# Mutating an antibody Fv against hemerythrin subunit 2

The target is hemerythrin subunit 2 from Annelida: MGFPIPDPYVWDPSFRIFYSIIDDEHKTLFNGIFHLGHDDSADNLAELRRCTGKHFLNEQVLMQDSQYAGYAEHVRAHDGFIHQLDNWHGDVKWAKNWLVNHIKTIDFKYKGKI

The starting Fv has this sequence: VH: DVQLQESGPSLVKPSQTLSLTCSVTGDSITSSLYSWIRKFPGNRLEYMGYVSFSGKTVYNPSLKSRISITRDTSKNQYYLDLNSVTTEDTATYYCANDILQYWGQGTLVTVSA VL: DIVLTQSPATLSVTPGNSVSLSCRASQSVLTNLHWYQQKSHESPRLLIKYASFRESGIPSRFRGRGRGTRFRLSINSVETEDFGMYFCQQVYRRPYTFGGGTKLEIK

Here is the predicted structure of the unmutated complex.
């Protein structure tokens, strides 16, 4: 299943999860990927890694706090993205697709449940 | 960069409450998870608990009846209260944030008569 | 509780040699394992997050790997500044737990 990739690559209300902290963090991930696509520098990669780590921690804490049944599956998806960032080879198109599909498929599953 | 600093007494008597403050600069305390960790003599670390960005608190079950973590968002501070201390609570106490990326300098608290 | 067992408890090394520190979890934590260094009289310092993400400012001689229940921290060509305690921590299930530590000391 594929979802349209925004162009320009910017968060829009179709991605809203209605958890303000998470929606704000999603915006930082969109920005991080956008900037990395524009300038594949060590600094931009480091910023995306920082935003990713913070977002995954906060999202996983929410899932743990609510005893969300999909926690393990969700964390496995996070592990996949972490692995790609750790072995970054400039796959900006992949990162754009991953974030869009992750939000609209996996994150949407926890709406109202965490 | 985020900076954290512990403050509070260095000596507490048994049966009293150990109270510490963590002052945070460079980040809003409501945008991150904030933790208390302690290191016992002998280099054993214990995760005591956290206050999340939403204000929810979670405590290590080993401390549940004695521990309280609170925060004051207007001062950008969060606090540890540990009730009914014994000499076994002698440790260096640290505040830290998120995935423990930033740590305070630590404060040694000795519990003795 | 998820128990993290670090081995060896003490590791003696001559500067310039490489070492590997082990952390074993009693149940899977996926990649939700972090590594810290603590030198004498200092606060713990985050080295590696999520098993393999080297924290900003950490020298490339530090590398983490693993997932599930078995994790390693490698230090290539140990420098004198690397001596101290190393701890792993899991954040997959509460309560979050630390390993017992590995002391890295000069041989």
């Amino acid at each position: 299943m594929g979802f349209p990739i925004p162009d320009p690559y910017v968060w829009d209300p179709s991605f809203r999860i209605f958890y303000s902290i998470i929606d704000d963090e999603h915006k930082t991930l969109f920005n991080g990927i956008f900037h990395l696509g524009h300038d594949d520098s060590a600094d931009n990669l480091a910023e995306l890694r920082r935003c990713t780590g913070k977002h995954f921690l906060n999202e996983q804490v929410l899932m743990q706090d609510s005893q969300y049944a999909g926690y393990a599956e969700h964390v496995r998806a996070h592990d996949g993205f972490i692995h790609q960032l750790d072995n970054w080879h400039g796959d900006v198109k992949w990162a754009k697709n991953w974030l869009v599909n992750h939000i609209k498929t996996i994150d949407f599953k926890y709406k109202g449940k965490i | 960069d985020v900076q954290l600093q512990e403050s509070g007494p260095s000596l507490v008597k048994p049966s009293q409450t150990l109270s510490l403050t963590c002052s945070v600069t460079g980040d809003s305390i409501t945008s991150s998870l904030y933790s208390w960790i302690r290191k016992f003599p002998g280099n054993r670390l214990e995760y005591m608990g956290y206050v999340s960005f939403s204000g929810k608190t979670v405590y290590n079950p080993s401390l549940k009846s004695r521990i309280s973590i609170t925060r004051d968002t207007s001062k950008n501070q969060y606090y540890l209260d540990l009730n009914s201390v014994t000499t076994e609570d002698t440790a260096t106490y640290y505040c830290a944030n998120d995935i423990l990326q930033y740590w305070g300098q630590g404060t040694l608290v000795t519990v003795s008569a | 509780d998820i128990v993290l067992t670090q081995s060896p408890a003490t590791l003696s090394v001559t500067p310039g040699n490489s070492v590997s520190l082990s952390c074993r979890a009693s149940q899977s934590v996926l990649t939700n394992l972090h590594w810290y260094q603590q030198k004498s009289h200092e606060s713990p310092r985050l080295l590696i997050k999520y098993a393999s993400f080297r924290e900003s400012g950490i020298p490339s001689r530090f590398r983490g790997r693993g997932r599930g229940t078995r994790f390693r921290l490698s230090i290539n060509s140990v420098e004198t500044e690397d001596f101290g305690m190393y701890f792993c921590q899991q954040v997959y299930r509460r309560p979050y737990t630390f390993g017992g530590g590995t002391k890295l000391e000069i041989k």

All structures and binding effects here are model predictions, not experimental findings. Numbering is sequential along each chain; HC and LC mark the antibody's heavy and light chains, and unmarked residues belong to the target.

## 1. HC Ile99Leu, LC Phe53Tyr and LC Arg93Lys

HC Ile99 packs against Leu57, LC Phe53 lies against Arg49, Ile82, Leu85 and Asp86, and LC Arg93 grazes Gln64. Built from the starting Fv, our first baseline, this candidate is predicted to be a much weaker binder.

LC Tyr53 loses Ile82 and Leu85, while LC Asn32 and LC Tyr50 lose hydrogen bonds. The other mutations preserve their contacts, so the added hydroxyl may be responsible, though it is not tested alone.

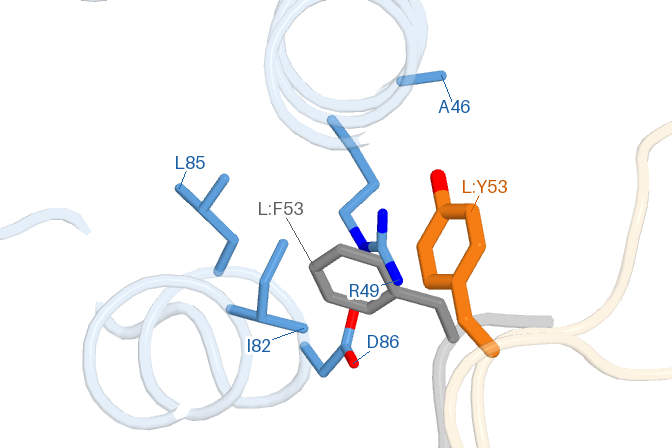
LC Phe53Tyr near Arg49, Ile82, Leu85 and Asp86, with the old side chain gray, the new one orange and target residues blue. These views use one predicted model apiece and draw its polar contacts as dashes; the discussion ignores those that don't recur across predictions.

## 2. HC Ser32Gly and LC Leu30Asn

HC Ser32 hydrogen-bonds to Lys54, and LC Leu30 rests on Val75 and Arg76. The modelled interaction loses much of its strength against the baseline.

No reliable binding arrangement emerges. Removing a hydroxyl and making a greasy contact polar could both contribute.

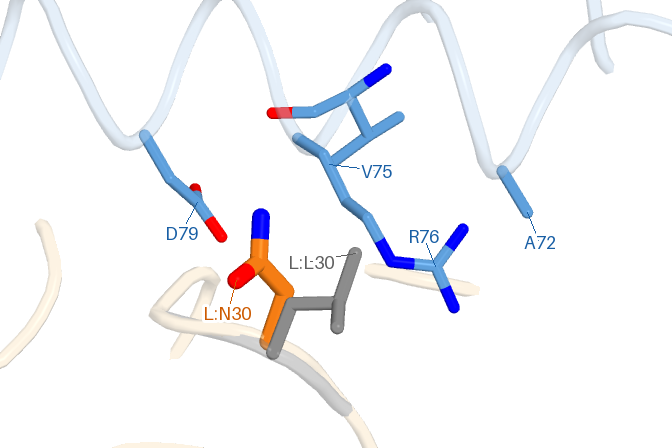
LC Leu30Asn, overlaid on the baseline pose, near Val75 and Arg76.

## 3. HC Ser31Gln and LC Arg94Asn

HC Ser31 bonds to Lys54 through its backbone. LC Arg94 lies along Gln64, hydrogen-bonds to its backbone and forms a salt bridge with Asp65. The predicted effect on binding is strongly detrimental.

The complex cannot be placed with confidence. Asparagine lacks arginine's reach and charge, which is a plausible cause.

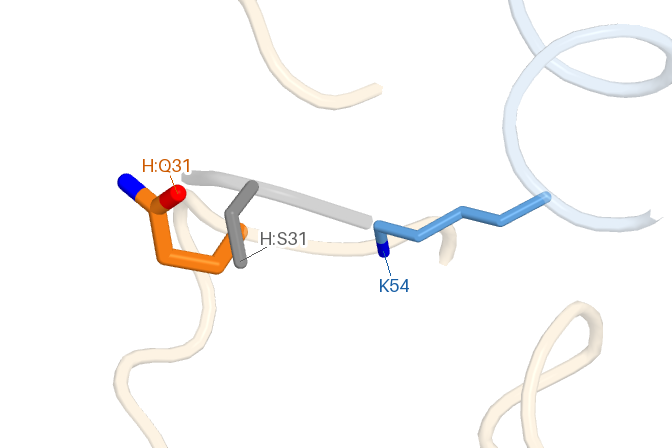
HC Ser31Gln, overlaid on the baseline pose, near Lys54.

## 4. LC Arg93Leu

LC Arg93 makes only a glancing contact with Gln64. If tested, this candidate is expected to come out ahead of the baseline.

LC Leu93 packs against Tyr71, and LC Leu30 gains contact with Asp79. A nonpolar side chain probably suits the aromatic ring better than a charge with no partner. This becomes the baseline.

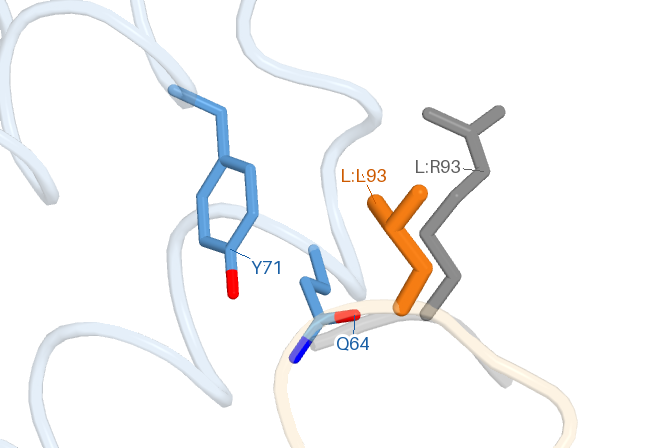
LC Arg93Leu near Gln64 and Tyr71.

## 5. LC Arg94Asn

The arginine that holds Gln64 and Asp65 now changes alone. With asparagine in place, predicted binding falls sharply.

No dependable pose remains. This mutation suffices to do the damage, probably by removing the salt bridge and the long side chain's packing.

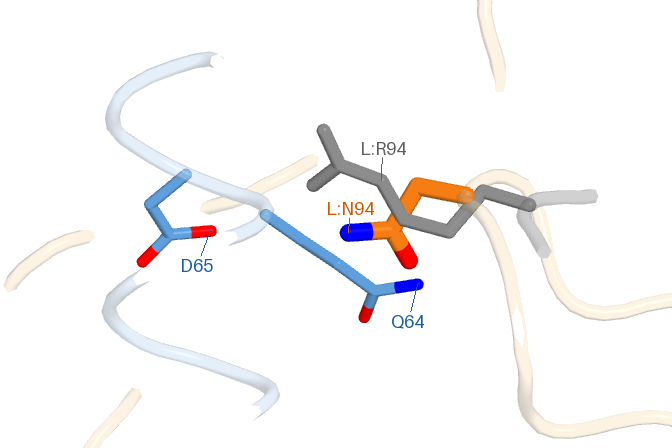
LC Arg94Asn near Gln64 and Asp65.

## 6. HC Phe53Ala

HC Phe53 sits against Ile21, Asn58 and Leu62. The alanine variant is computed to bind far more weakly than the baseline.

Its placement is uncertain. A methyl group is likely too small to cover this largely hydrophobic patch.

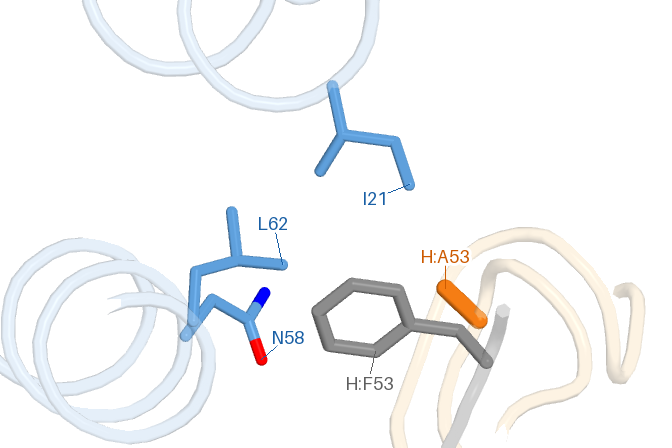
HC Phe53Ala near Ile21, Asn58 and Leu62.

## 7. HC Ser52Thr and LC Arg94Asn

HC Ser52 brushes Asp65, the salt-bridge partner of LC Arg94. The predicted interaction weakens greatly.

Again there is no trustworthy pose. Since LC Arg94Asn does this alone, we learn only that the threonine does not rescue it.

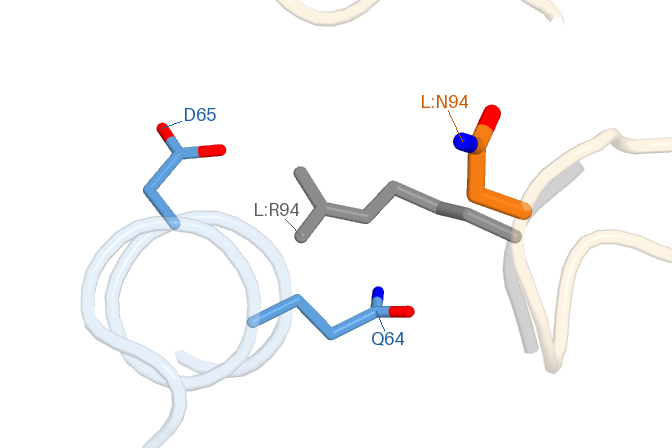
LC Arg94Asn, overlaid on the baseline pose, near Gln64 and Asp65.

## 8. HC Phe53Leu and HC Val58Ser

HC Phe53 covers Ile21, Asn58 and Leu62, while HC Val58 just reaches Asp65. The modelled effect on binding is favorable.

HC Leu53 keeps all three contacts, and HC Ser58 has no steady partner. HC Ser52 and HC Ser54 gain hydrogen bonds to Asp65. Smaller side chains may let the loop settle closer, though neither mutation can be credited separately. Both enter the baseline.

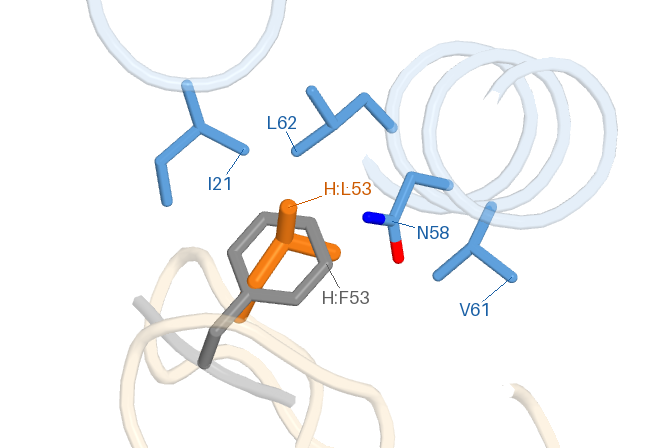
HC Phe53Leu near Ile21, Asn58 and Leu62.

## 9. HC Thr30Ile and LC Tyr92Ser

HC Thr30 grazes Ile21. LC Tyr92 packs against Tyr71 and Val75, and its backbone bonds to Tyr71. This candidate is expected to finish far behind the baseline.

No convincing complex forms in the prediction. Losing the ring's broad surface is the likelier cause, but the mutations are not separated.

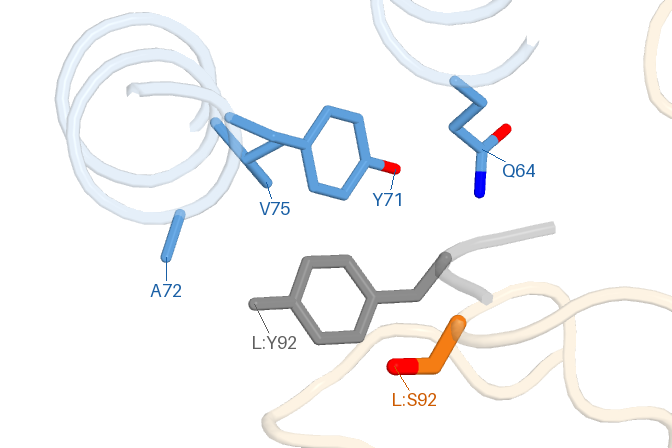
LC Tyr92Ser near Tyr71 and Val75.

## 10. HC Tyr50Pro and LC Leu93Met

HC Tyr50 packs against Val61 and hydrogen-bonds to Asp65. In this baseline, LC Leu93 touches Gln64 and Tyr71 only lightly. With both mutations in place, computed binding drops steeply.

The pose is unresolved. Proline cannot replace the ring or hydroxyl and may distort its strand; the methionine's share is unknown.

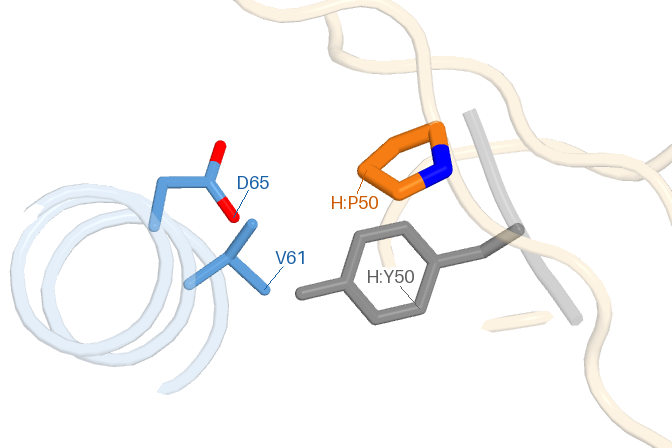
HC Tyr50Pro near Val61 and Asp65.

## 11. LC Phe53Ile and LC Arg94Tyr

LC Phe53 spans Arg49, Ile82, Leu85 and Asp86, and LC Arg94 grips Gln64 and Asp65. The resulting variant is predicted to be a far weaker binder.

It finds no well-defined position. Tyrosine cannot form the salt bridge, and isoleucine offers less surface than phenylalanine, so either could matter.

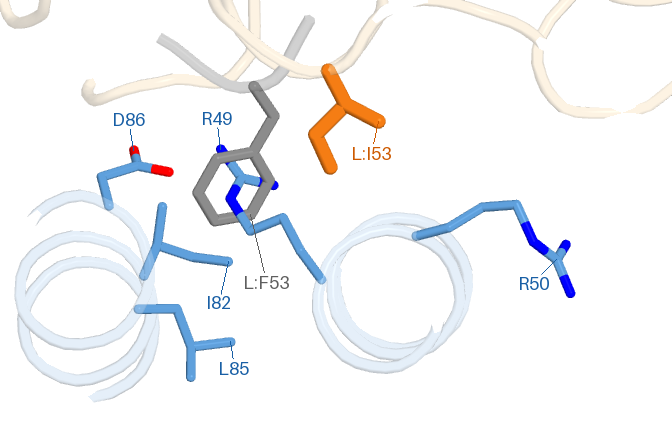
LC Phe53Ile near Arg49, Ile82, Leu85 and Asp86.

## 12. HC Leu33Val

HC Leu33 rests against Val61. The modelled interaction keeps about the strength of the baseline.

HC Val33 still reaches Val61, and the LC Arg94 backbone gains a bond to Gln64. Either hydrophobic side chain seems adequate. The baseline is unchanged.

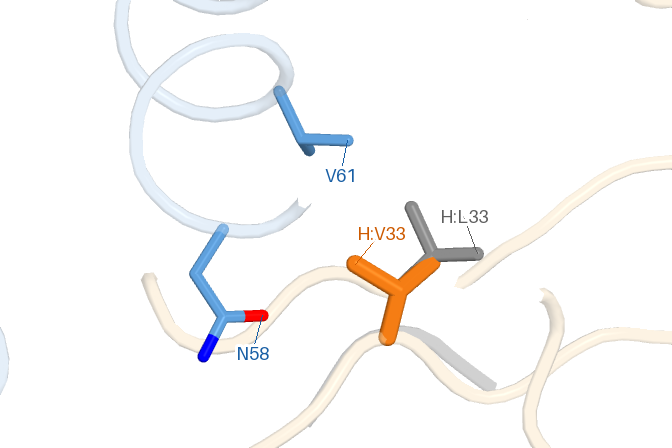
HC Leu33Val near Asn58 and Val61.

## 13. HC Leu53Val, LC Leu30Glu and LC Tyr92Met

HC Leu53 contacts Ile21, Asn58 and Leu62; LC Leu30 contacts Val75, Arg76 and Asp79; LC Tyr92 contacts Tyr71 and Val75. The computed effect on binding is highly detrimental.

HC Val53 misses Leu62, LC Met92 stops packing against Tyr71, and LC Glu30 loses Arg76 while placing negative charge beside Asp79. HC Ser52 and HC Ser54 also release Asp65. Repulsion and thinner packing probably combine.

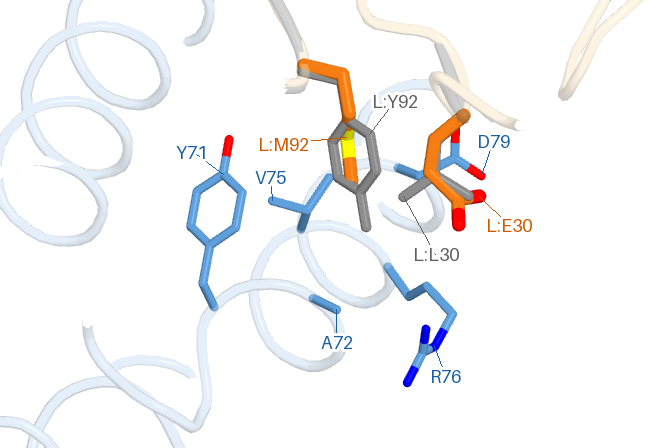
LC Leu30Glu and LC Tyr92Met near Tyr71, Val75, Arg76 and Asp79.

## 14. HC Ser54Gln

HC Ser54 hydrogen-bonds to Asp65. If tested, the glutamine variant is expected to trail the baseline.

HC Gln54 gives up that bond and lies against Leu62, which HC Leu53 no longer contacts. The longer side chain appears to crowd out its neighbor.

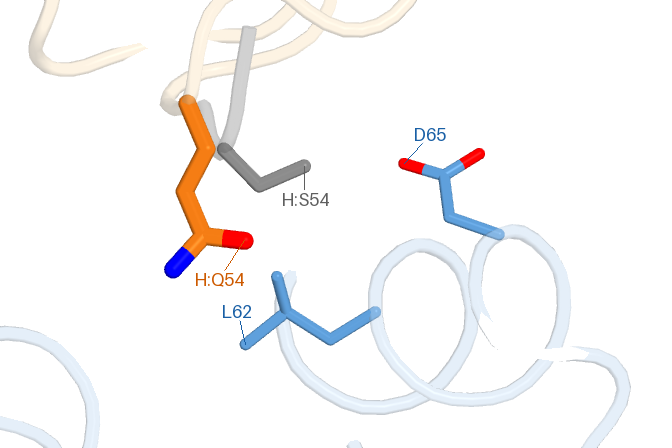
HC Ser54Gln near Leu62 and Asp65.

## 15. HC Leu53Ile and LC Tyr92Met

HC Leu53 covers Ile21, Asn58 and Leu62, and LC Tyr92 lies against Tyr71 and Val75. With these mutations in place, predicted binding falls.

HC Ile53 retains its partners, but HC Ser54 loses its bond to Asp65. LC Met92 keeps Val75 and the backbone bond, yet no longer packs against Tyr71. Either loss could explain the decline.

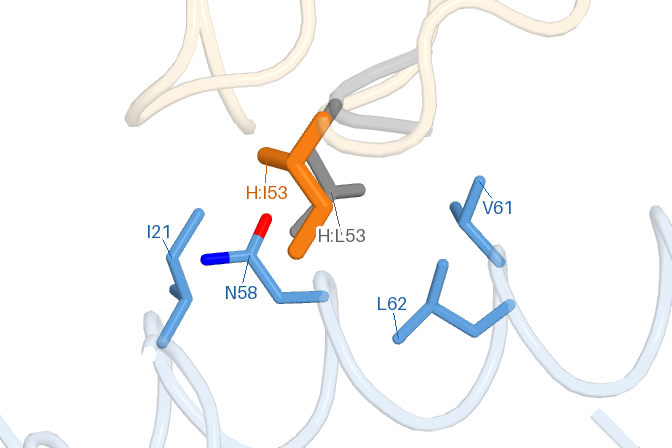
HC Leu53Ile near Ile21, Asn58 and Leu62.

## 16. HC Asp98Arg and LC Arg94Leu

HC Asp98, salt-bridged to Lys54 in the starting Fv, only grazes Leu57 in this baseline. LC Arg94 holds Gln64 and Asp65. The variant is modelled as a much weaker binder.

HC Arg98 brings positive charge against Lys54. LC Leu94 still packs against Gln64 but loses the hydrogen bond and salt bridge. Both changes probably spoil the match of charges.

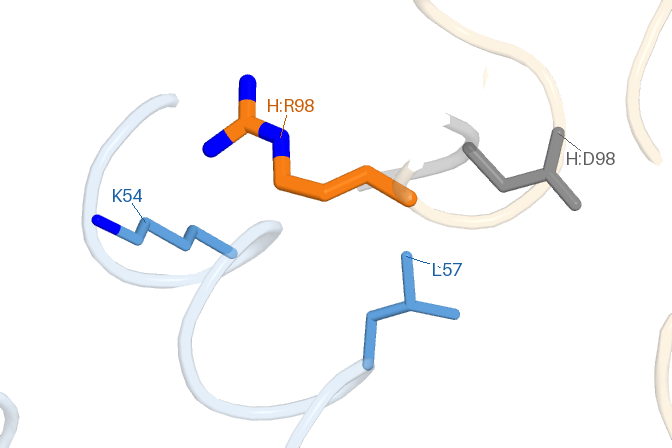
HC Asp98Arg near Lys54 and Leu57.

## 17. HC Leu33Val, LC Phe53Trp and LC Tyr96Phe

HC Leu33 touches Val61, LC Phe53 spans Arg49, Ile82, Leu85 and Asp86, and LC Tyr96 hydrogen-bonds to Gln64. The predicted interaction gains strength over the baseline.

LC Trp53 keeps those partners, adds Thr52 and hydrogen-bonds to the Ile82 backbone. LC Phe96 trades its bond for packing against Val61, and HC Val33 reaches both Leu57 and Val61. The backbones of LC Tyr92 and LC Arg94 gain bonds to Gln64, although LC Tyr50 loses one to Leu57.

HC Leu33Val was neutral alone, so the aromatic changes are the likelier contributors, but neither is isolated. All three enter the baseline.

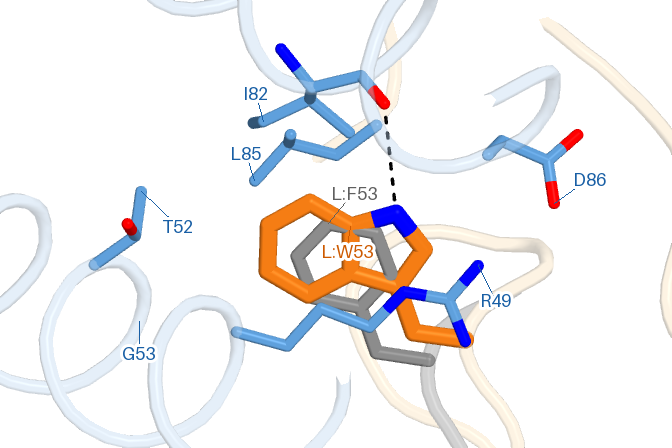
LC Phe53Trp near Arg49, Thr52, Ile82, Leu85 and Asp86.

## 18. HC Asp98Glu

In this baseline, HC Asp98 again forms a salt bridge with Lys54. The computed effect on binding is roughly neutral.

HC Glu98 makes no steady contact, HC Ser32 loses its bond to Lys54, and LC Leu30 leaves Asp79. The contacts do not explain why this costs so little. The baseline keeps its aspartate.

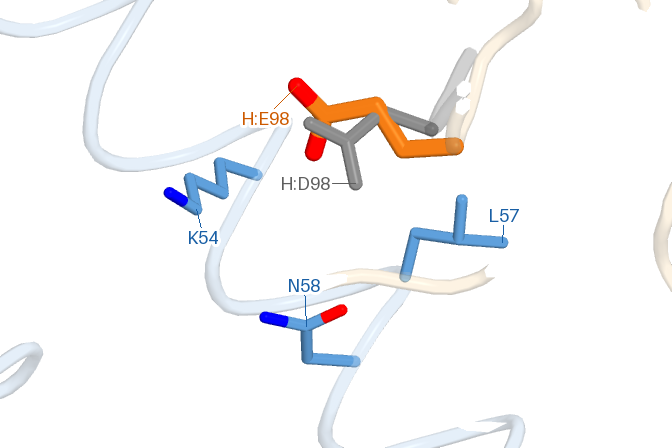
HC Asp98Glu near Lys54, Leu57 and Asn58.

## What this target wants from a binder

Candidate 17 is the best overall, with a confidently modelled interface and far better predicted binding than the start. It carries HC Leu33Val, HC Phe53Leu, HC Val58Ser, LC Phe53Trp, LC Arg93Leu and LC Tyr96Phe.

Its sequence is: VH: DVQLQESGPSLVKPSQTLSLTCSVTGDSITSSVYSWIRKFPGNRLEYMGYVSLSGKTSYNPSLKSRISITRDTSKNQYYLDLNSVTTEDTATYYCANDILQYWGQGTLVTVSA VL: DIVLTQSPATLSVTPGNSVSLSCRASQSVLTNLHWYQQKSHESPRLLIKYASWRESGIPSRFRGRGRGTRFRLSINSVETEDFGMYFCQQVYLRPFTFGGGTKLEIK

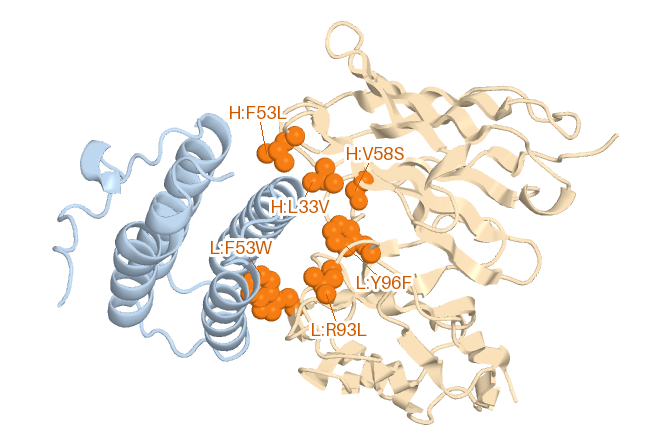
The final complex, with the target pale blue, the Fv pale orange and side chains that differ from the start as orange spheres.

The predictions favor arginine at LC 94 to hold Gln64 and Asp65; every candidate replacing it fares much worse. Asp65 also takes hydrogen bonds from HC Tyr50 and HC Ser52, and serine is preferred to glutamine at HC 54.

They also favor well-fitted hydrophobic cover: leucine at HC 53 over Ile21 and Leu62, tyrosine at LC 92 and leucine at LC 93 against Tyr71, and leucine at LC 30 against Val75. The best design places tryptophan at LC 53 over Ile82 and Leu85, with HC Val33 and LC Phe96 against Val61, though these arrived together.

The predictions argue against shrinking HC 53 to alanine and, less directly, against removing the rings at HC 50, LC 53 or LC 92. Like charges also appear unwelcome, so avoid an acid at LC 30 beside Asp79 or a base at HC 98 beside Lys54, where either aspartate or glutamate is tolerated.